User: The target is a TRZ/ATZ family protein from an Acholeplasmataceae bacterium.

Target sequence: MKKIVLPILDDVKKELRARDYILLSGKLYTMRDAAHRRILEMKREGLKLPIGLENACIYYTGPTPKKNNRIGAIGPTTSYRMDSYMKELTNLNCTIGKGPRSEEVKNLAKTHHLIYLMAIGGLGAKLSLAVKSMELVAFPELGPEAIYELEVEDFPVIVAYDIYGNSIFTEGKSNER

Starting binder: MIERVIRAIDAARTSPDKADDAVRAKLAFLDFLGAQGDRPAIFELISIAEDSHDPDEMLREMQRLARRVERAIRARQQ

Here is the predicted structure of the unmutated complex.
């Protein structure tokens, strides 16, 4: 199982294939529906953004409240709901979510190396334990949909769309040479 | 073939590294379904892993799907 530091370097992206199981360490920003809308509204108005989006790693999640003094569930939300925002966010490093996405988003993995990864909600505590810190950085009024900066260590994901146009949903052909 | 997938799921249920072995069983199952061309089952398997709350639920639901796929294969061979 390969350990990868965020943001993912382009040379590393060239070695990744759909269905690869990898462990991520570094910084993620949480963003779901409401946070995307706020960011794009600010961007269109020419306002200073609360986070640097260039080469950012985005995790589509809304954390649940803490339980037993531990970070609550941190599982992914449905990525397809964010697809319409993506043509204005092509400079991201990667996105992490769940479920299939549009052909346009799959094409962004090829054209902009905007790789799509899937977190596995069924891992439960393993996901939560990989999150070493969580800091609110924007839109506190959005509650669970606020933007949080996460520091993760060995955060488990599967490559869903690689930079060669392969998809976890259609076929998992690995070119073994 | 499908028996190897079912054995991997069963072994993961008692594994000391249950979460990682559940993912490995999922990947083995995806490879099997890909070889069968069973796209509806691929989507269902991925949804199970994403929507489950813990590895035990994930493995239970994966086993149910694997048994259903096994029955469908046997029915076609008759």
């Amino acid at each position: 199982m390969k350990k990868i530091v965020l943001p993912i370097l382009d040379d590393v992206k060239k070695e990744l294939r759909a269905r690869d199981y990898i462990l991520l360490s570094g910084k993620l920003y949480t963003m779901r529906d409401a946070a995307h809308r706020r960011i794009l509204e600010m961007k269109r108005e020419g306002l200073k953004l609360p986070i640097g989006l260039e080469n950012a790693c985005i995790y589509y999640t809304g954390p649940t409240p803490k339980k037993n003094n531990r970070i609550g569930a941190i599982g992914p939300t449905t990525s397809y709901r964010m697809d319409s925002y993506m043509k204005e966010l092509t400079n991201l490093n990667c996105t992490i979510g769940k479920g299939p996405r549009s052909e346009e988003v799959k094409n962004l993995a090829k054209t902009h190396h905007l790789i799509y990864l899937m977190a596995i909600g069924g891992l439960g505590a393993k996901l939560s334990l990989a999150v070493k810190s969580m800091e609110l950085v924007a839109f506190p009024e959005l509650g669970p949909e606020a933007i949080y900066e996460l520091e993760v260590e060995d955060f488990p994901v599967i490559v869903a769309y690689d930079i060669y146009g392969n998809s976890i949903f259609t076929e998992g052909k690995s070119n073994e040479r | 073939m499908i028996e190897r997938v079912i054995r991997a799921i069963d072994a993961a249920r008692t594994s000391p590294d249950k979460a990682d072995d559940a993912v490995r069983a999922k990947l083995a199952f995806l490879d099997f379904l890909g070889a069968q061309g069973d796209r509806p089952a691929i989507f269902e398997l991925i949804s199970i892993a994403e929507d489950s709350h813990d590895p035990d639920e994930m493995l239970r639901e994966m086993q149910r799907l694997a048994r259903r796929v096994e029955r469908a294969i046997r029915a076609r061979q008759q």

Expert: All structures and binding outcomes here are computational predictions, and none has been measured.

User: Predict how the binder substitutions Phe43→Ala + Glu50→Gln + Asp51→Tyr affect complex formation. Phe43 rests against target Pro100 and Phe169, while Glu50 touches target Lys98 and Asp51 salt-bridges to it.

Expert: Complex formation is predicted to be strongly disfavoured. No reliable pose emerges, perhaps because an aromatic contact and both acids beside that lysine disappear together.

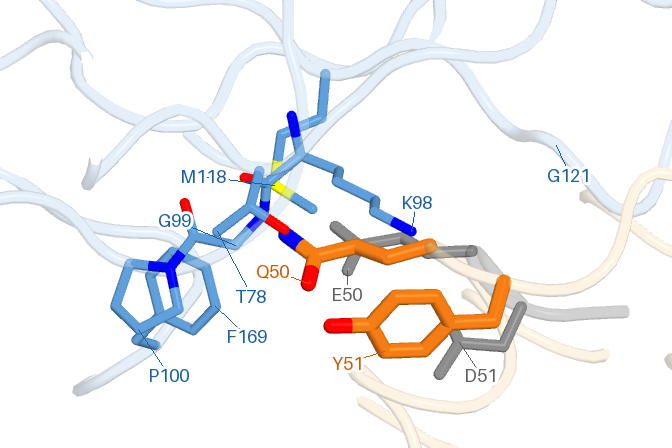
Glu50→Gln + Asp51→Tyr overlaid on the earlier pose near target Lys98, with old side chains gray, new ones orange and target residues blue. Throughout, dashed lines are the polar contacts of just the one model drawn; the text counts only contacts that most of the models share.

User: What happens with Leu27→Met + Glu50→Lys + Asp51→His? Leu27 lies against target Arg19 and Ile158; both acids meet target Lys98.

Expert: Binding probably deteriorates sharply. The placement is again uncertain, but replacing the acids plausibly turns attraction to that lysine into repulsion.

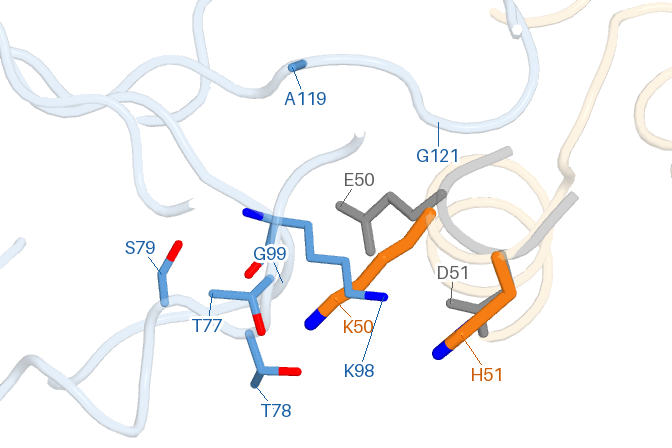
Glu50→Lys + Asp51→His overlaid on the earlier pose near target Lys98.

User: What is your verdict on Ala28→Glu + Gly34→Arg + Glu50→Thr + Asp54→Asn? Glu50 touches target Lys98, Asp54 grazes target Gly122, and the others have no lasting contact.

Expert: Favourable; predicted binding goes up, making this the best design so far. The pose shifts, and Thr50 and binder Ile46 settle against target Met118. Arg34 hydrogen-bonds to the target's Ile168 backbone and touches its Glu171. These gains may outweigh the lost salt bridge between binder Asp20 and target Lys126.

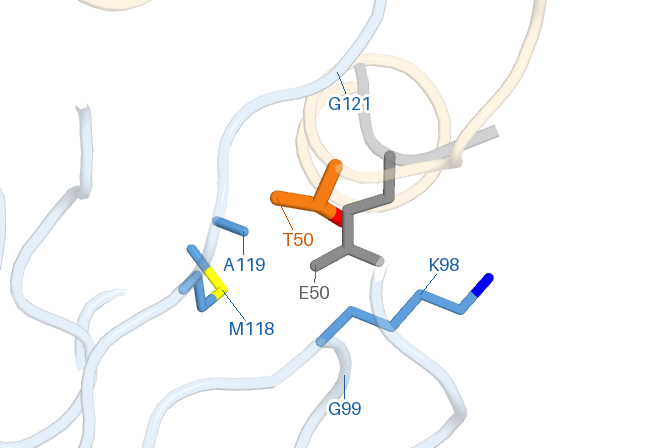
Glu50→Thr near target Lys98 and Met118.

User: Does adding Leu30→Lys + Gly37→His + Thr50→Ile make a better or worse binder? Leu30 contacts target Ile168, Thr50 contacts target Met118, and Gly37 is free.

Expert: A much worse one, by prediction. The binder shifts, and none of the new residues holds a contact. Putting a charge against the target's nonpolar Ile168 may be responsible.

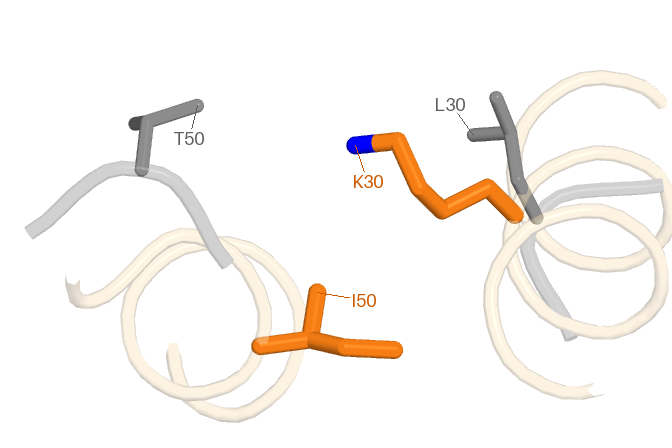
Thr50→Ile + Leu30→Lys, with the old binder overlaid on the new pose and no target residue close enough to draw.

User: How would you describe the impact of Asp10→Glu + Arg24→Glu + Glu70→Arg? Only Arg24 reaches the target, brushing its Met1.

Expert: Positive, most likely, and this becomes the best design so far. Glu24 only skims target Met1 and Tyr21, so direct contacts don't explain the gain.

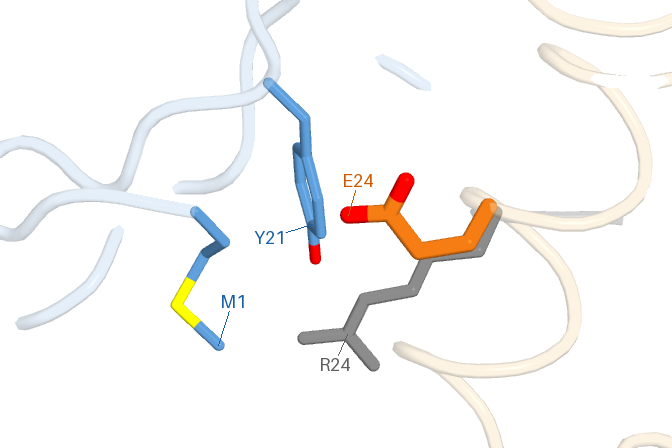
Arg24→Glu near target Met1 and Tyr21.

User: What do you predict for Ala22→Val + Lys26→Phe + His53→Arg? Ala22 is free, Lys26 grazes target Gly121 and Leu123, and His53 grazes target Gly122.

Expert: Complex formation is predicted to be strongly favoured, so this is now the best design so far. Phe26 lies against target Ile158, Val22 brushes target Leu123, and Arg53 skims the target's glycines. Binder Ala49 gains a backbone hydrogen bond to target Gly122. A ring probably suits this nonpolar patch better than lysine, though the substitutions share the credit.

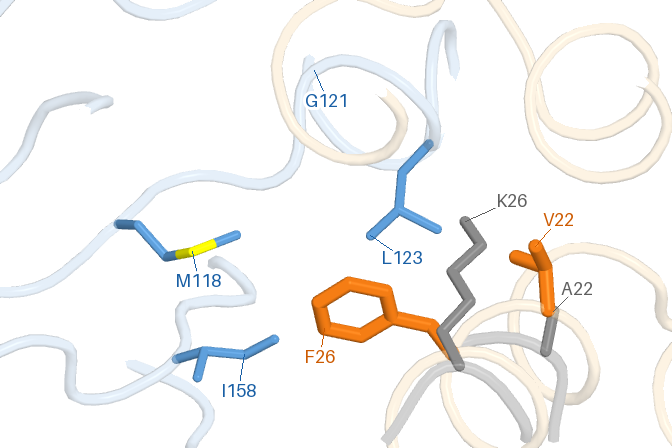
Lys26→Phe + Ala22→Val near target Leu123 and Ile158.

User: What happens with Arg39→Tyr + Pro55→Val + Met58→Leu? Arg39 salt-bridges to target Glu171, Pro55 touches target Leu123, and Met58 covers target Ile120 and Gly122.

Expert: Binding probably deteriorates. Tyr39 still touches the glutamate but cannot pair with its charge, and Leu58 no longer reaches target Ile120. Either loss could matter.

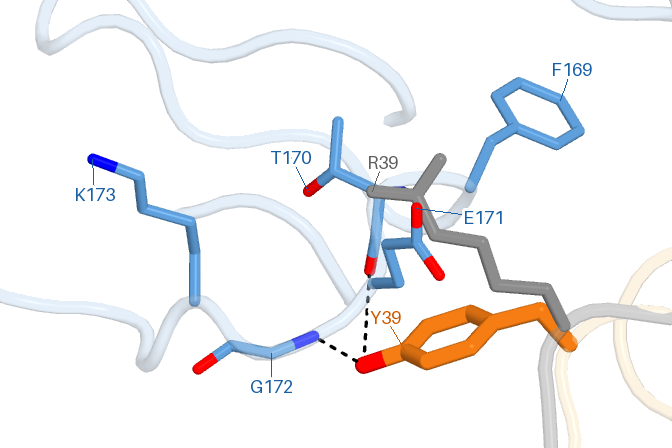
Arg39→Tyr near target Thr170 and Glu171.

User: Your verdict on Phe26→Leu + Ile46→Thr + Thr50→Glu? Phe26 touches target Ile158; Ile46, target Met118, Ile168 and Phe169; Thr50, target Lys98 and Met118.

Expert: Neutral; predicted binding is flat, and the mutant is not kept. Leu26 and Thr46 make less contact, while Glu50 adds hydrogen bonds to the target backbone at Gly99 and Gly121, possibly compensating.

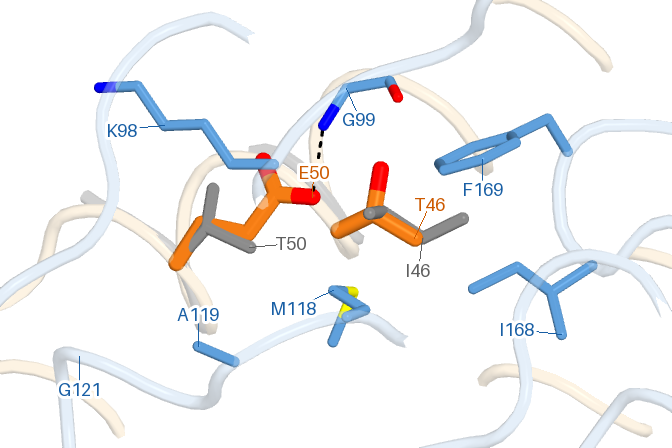
Thr50→Glu + Ile46→Thr near target Lys98, Met118 and Phe169.

User: Is Phe43→Trp + Ala49→Leu + Asn54→Gln better or worse? Phe43 touches target Phe169, Ala49 backbone-bonds to target Gly121 and Gly122, and Asn54 grazes the latter.

Expert: A worse binder is expected. Trp43 reaches target Pro100, and Leu49 reaches target Ile120 and Ile158. However, Leu49 loses the bond to target Gly121, suggesting that bulk hinders the close approach of the backbones.

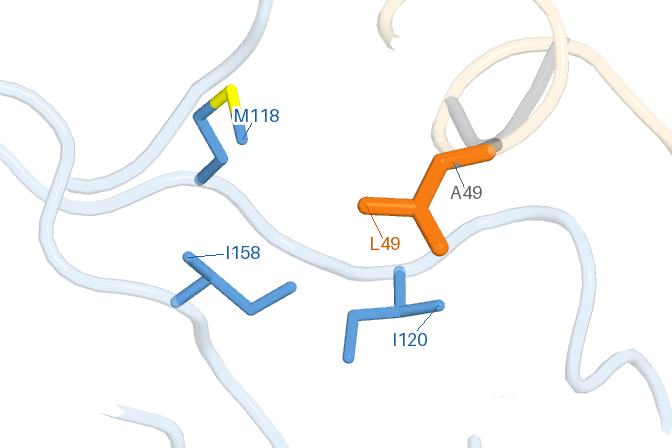
Ala49→Leu near target Ile120 and Ile158.

User: What is the impact of Ala19→Ser + Leu27→Ala + Arg34→Ser + Gly37→Ala? Ala19 touches target Lys126, and Leu27 target Arg19 and Tyr21. Arg34 hydrogen-bonds to the target backbone at Ser167, Thr170 and Gly172, while Gly37 skims target Glu171.

Expert: Strongly negative, most likely. Ala27 loses contact, and Ser34 trades those backbone bonds for a hydrogen bond to target Arg19. Both seem too short for their former roles.

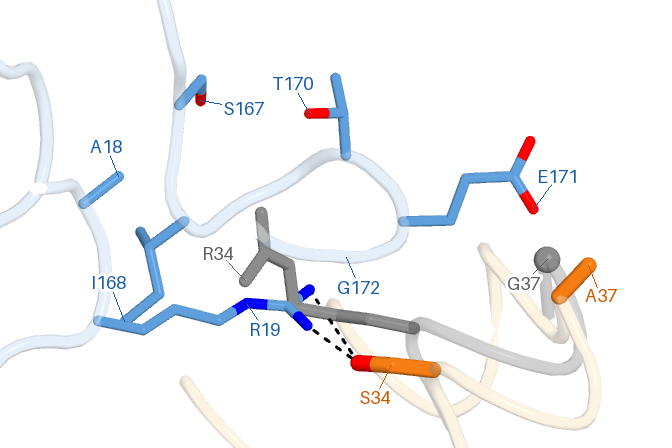
Arg34→Ser + Gly37→Ala near target Arg19, Ser167 and Glu171.

User: Predict the outcome of Phe43→Lys + Asn54→Asp + Pro55→Thr + Gln63→Met. Phe43 touches target Phe169, Asn54 grazes target Gly122, Pro55 touches target Leu123, and Gln63 is free.

Expert: Complex formation is predicted to be about unchanged, so the best design so far stays. Lys43 hardly reaches its partner, but Thr55 adds a backbone bond to target Gly122. The ring at 43 appears dispensable in this combination.

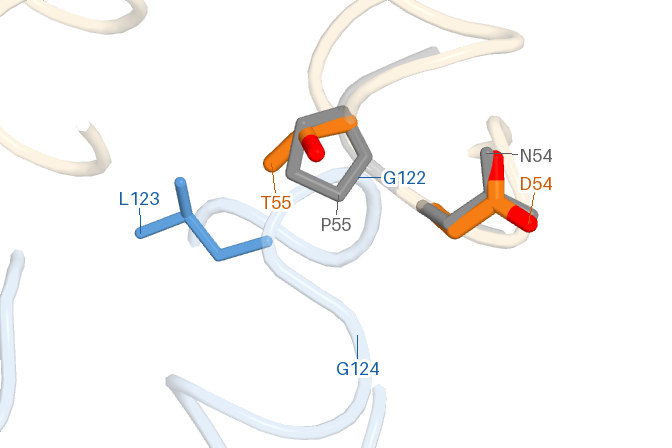
Pro55→Thr + Asn54→Asp near target Gly122 and Leu123.

User: What happens with Leu30→Val + Ala49→Gly + Thr50→Asp? Leu30 now only brushes target Arg19 and Ile168, Ala49 bonds to target Gly121 and Gly122, and Thr50 touches target Lys98 and Met118.

Expert: Binding probably deteriorates. Val30 meets target Ile168 and Gly49 keeps both bonds, but Asp50 misses target Met118. That loss, or glycine loosening the helix, could explain it.

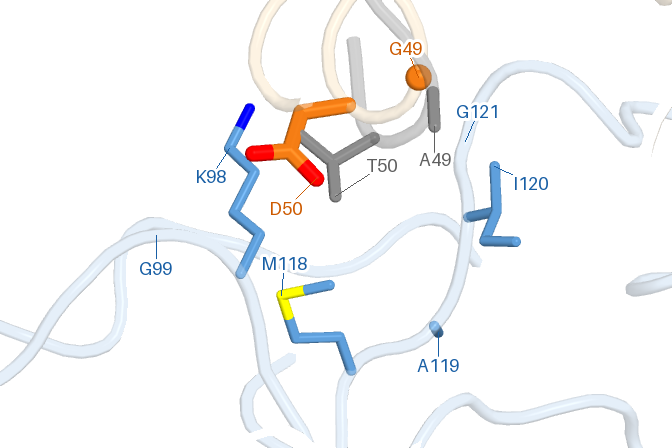
Thr50→Asp + Ala49→Gly near target Lys98, Met118 and Gly121.

User: Your verdict on Asp31→Trp + Ala49→Lys + Thr50→Tyr? Asp31 salt-bridges to target Arg19, Ala49 bonds to target Gly121 and Gly122, and Thr50 touches target Lys98 and Met118.

Expert: Very unfavourable; predicted binding drops, with no dependable pose. A charge pair is removed, and the larger side chains may crowd the target's glycines.

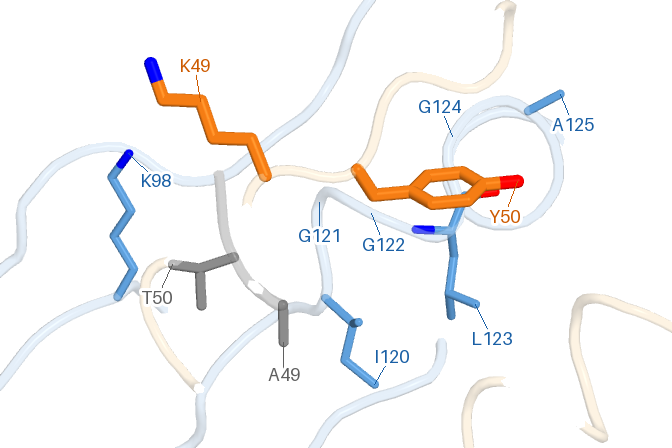
Thr50→Tyr + Ala49→Lys overlaid on the earlier pose near target Lys98, Gly121 and Gly122.

User: Is Asp20→Asn + Arg34→Glu + Met58→Ile better or worse? In the best design so far, Asp20 again pairs with target Lys126, Arg34 binds the target's Ser167–Gly172 loop, and Met58 covers target Ile120 and Gly122.

Expert: Much worse, by prediction. Glu34 turns to a salt bridge with target Arg19, which apparently cannot make up for leaving the loop. Asn20 also loses its charge pair, and Ile58 misses target Ile120.

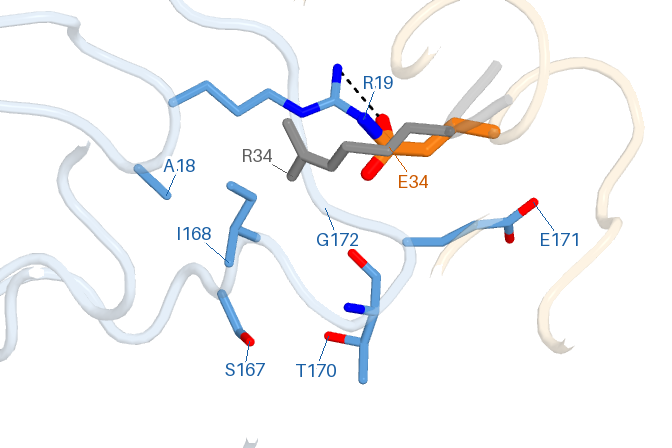
Arg34→Glu near target Arg19, Ser167 and Thr170.

User: What is the impact of Ala19→Gln + Ala35→Asp + Ile46→Phe + Thr50→Arg? Ala19 touches target Lys126; Ala35 skims target Gly172; Ile46 contacts target Met118, Ile168 and Phe169; Thr50 contacts target Lys98 and Met118.

Expert: Strongly negative, most likely. Phe46 keeps the same partners, but Arg50 leaves target Met118 and sits against target Lys98, where like charges may repel. Binder Asp20 also loses its salt bridge.

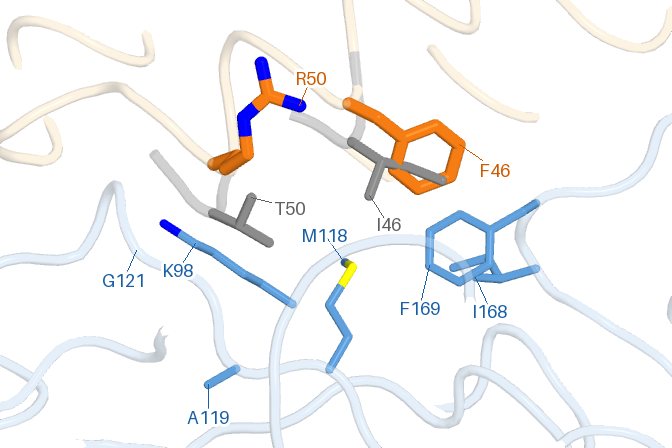
Ile46→Phe + Thr50→Arg near target Lys98, Met118 and Phe169.

User: Predict the outcome of Phe26→Val + Leu27→Gln + Ala35→Ser + Ile46→Leu. Phe26 touches target Ile158; Leu27, target Arg19 and Tyr21; Ala35, lightly, target Gly172; Ile46, target Met118, Ile168 and Phe169.

Expert: Complex formation is predicted to be disfavoured. Val26 loses contact and Leu46 misses target Met118. Gln27 hydrogen-bonds to the target's Arg19 backbone, seemingly too little to offset the reduced nonpolar packing.

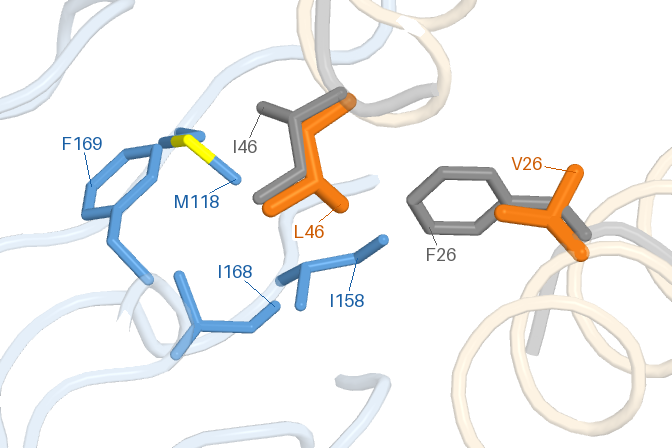
Ile46→Leu + Phe26→Val near target Met118, Ile158 and Phe169.

User: What happens with Ala35→Leu + Phe43→Trp + Ala49→Gln? Ala35 skims target Gly172, Phe43 touches target Phe169, and Ala49 bonds to target Gly121 and Gly122.

Expert: Binding probably deteriorates sharply. Gln49 bonds to the target's Ala119 backbone but loses its Gly121, while Trp43 leaves target Phe169 for Pro100. Bulk at 49 is again suspect, although the earlier Leu49 also came with Trp43.

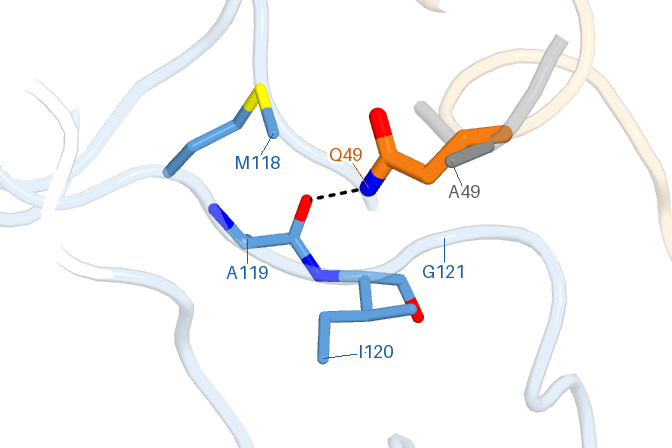
Ala49→Gln near target Met118, Ala119 and Gly121.

User: Your verdict on Ala19→Gly + Leu27→Gln + Asp31→Leu + Ser52→Ala? Ala19 touches target Lys126, Leu27 touches target Arg19 and Tyr21, Asp31 pairs with that arginine, and Ser52 backbone-bonds to target Gly122.

Expert: Unfavourable; predicted binding goes down. Ala52 keeps the backbone bond, but Leu31 makes no lasting contact and Gln27 leaves target Tyr21. The missing salt bridge and weaker packing are plausible causes.

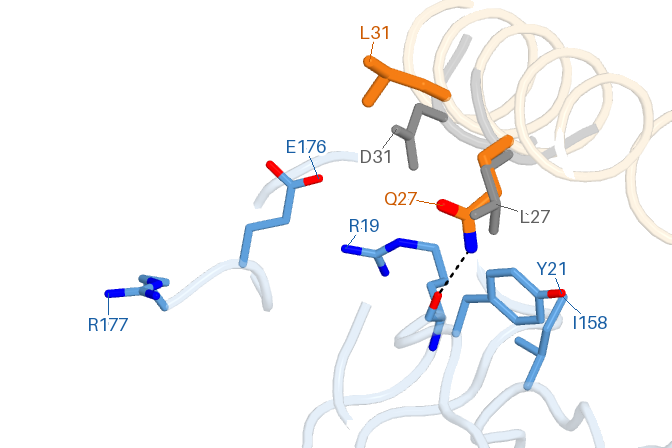
Leu27→Gln + Asp31→Leu near target Arg19 and Tyr21.

User: Which design is best overall, and what does this target want?

Expert: The best, predicted to bind far better than the start, combines Ala28→Glu + Gly34→Arg + Glu50→Thr + Asp54→Asn, then Asp10→Glu + Arg24→Glu + Glu70→Arg, then Ala22→Val + Lys26→Phe + His53→Arg.

Final binder: MIERVIRAIEAARTSPDKADDVVEAFLEFLDFLRAQGDRPAIFELISIATDSRNPDEMLREMQRLARRVRRAIRARQQ

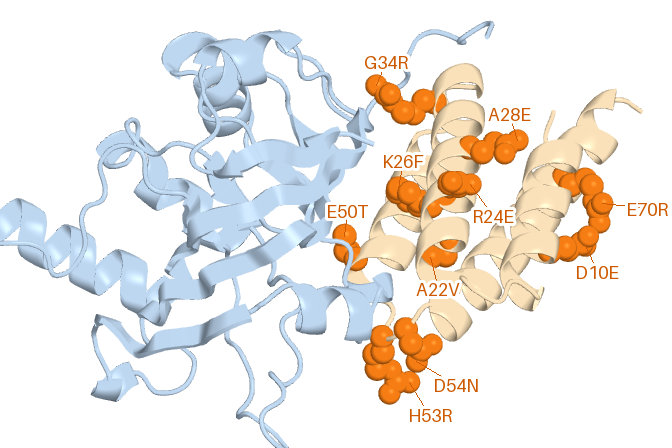
The final complex, with the target pale blue, the binder pale orange and side chains that differ from the start as orange spheres.

Substitutions always came in groups, so individual preferences are inferred. The predictions favour nonpolar binder residues along the second and third helices: Phe26 against target Ile158, Leu27 against target Tyr21, and Ile46 against target Met118, Ile168 and Phe169. They favour alanine at 49, whose backbone, like that of binder Ser52, bonds to the target's glycine pair, and threonine or possibly glutamate at 50.

Around this core, they favour binder Asp20, Asp31 and Asp51 opposite target Lys126, Arg19 and Lys98 respectively, with binder Arg34 and Arg39 holding the target's Ser167–Gly172 loop. They disfavour removing those charges, shortening Leu27, adding bulk at 49, and placing a positive charge at 30 or 50.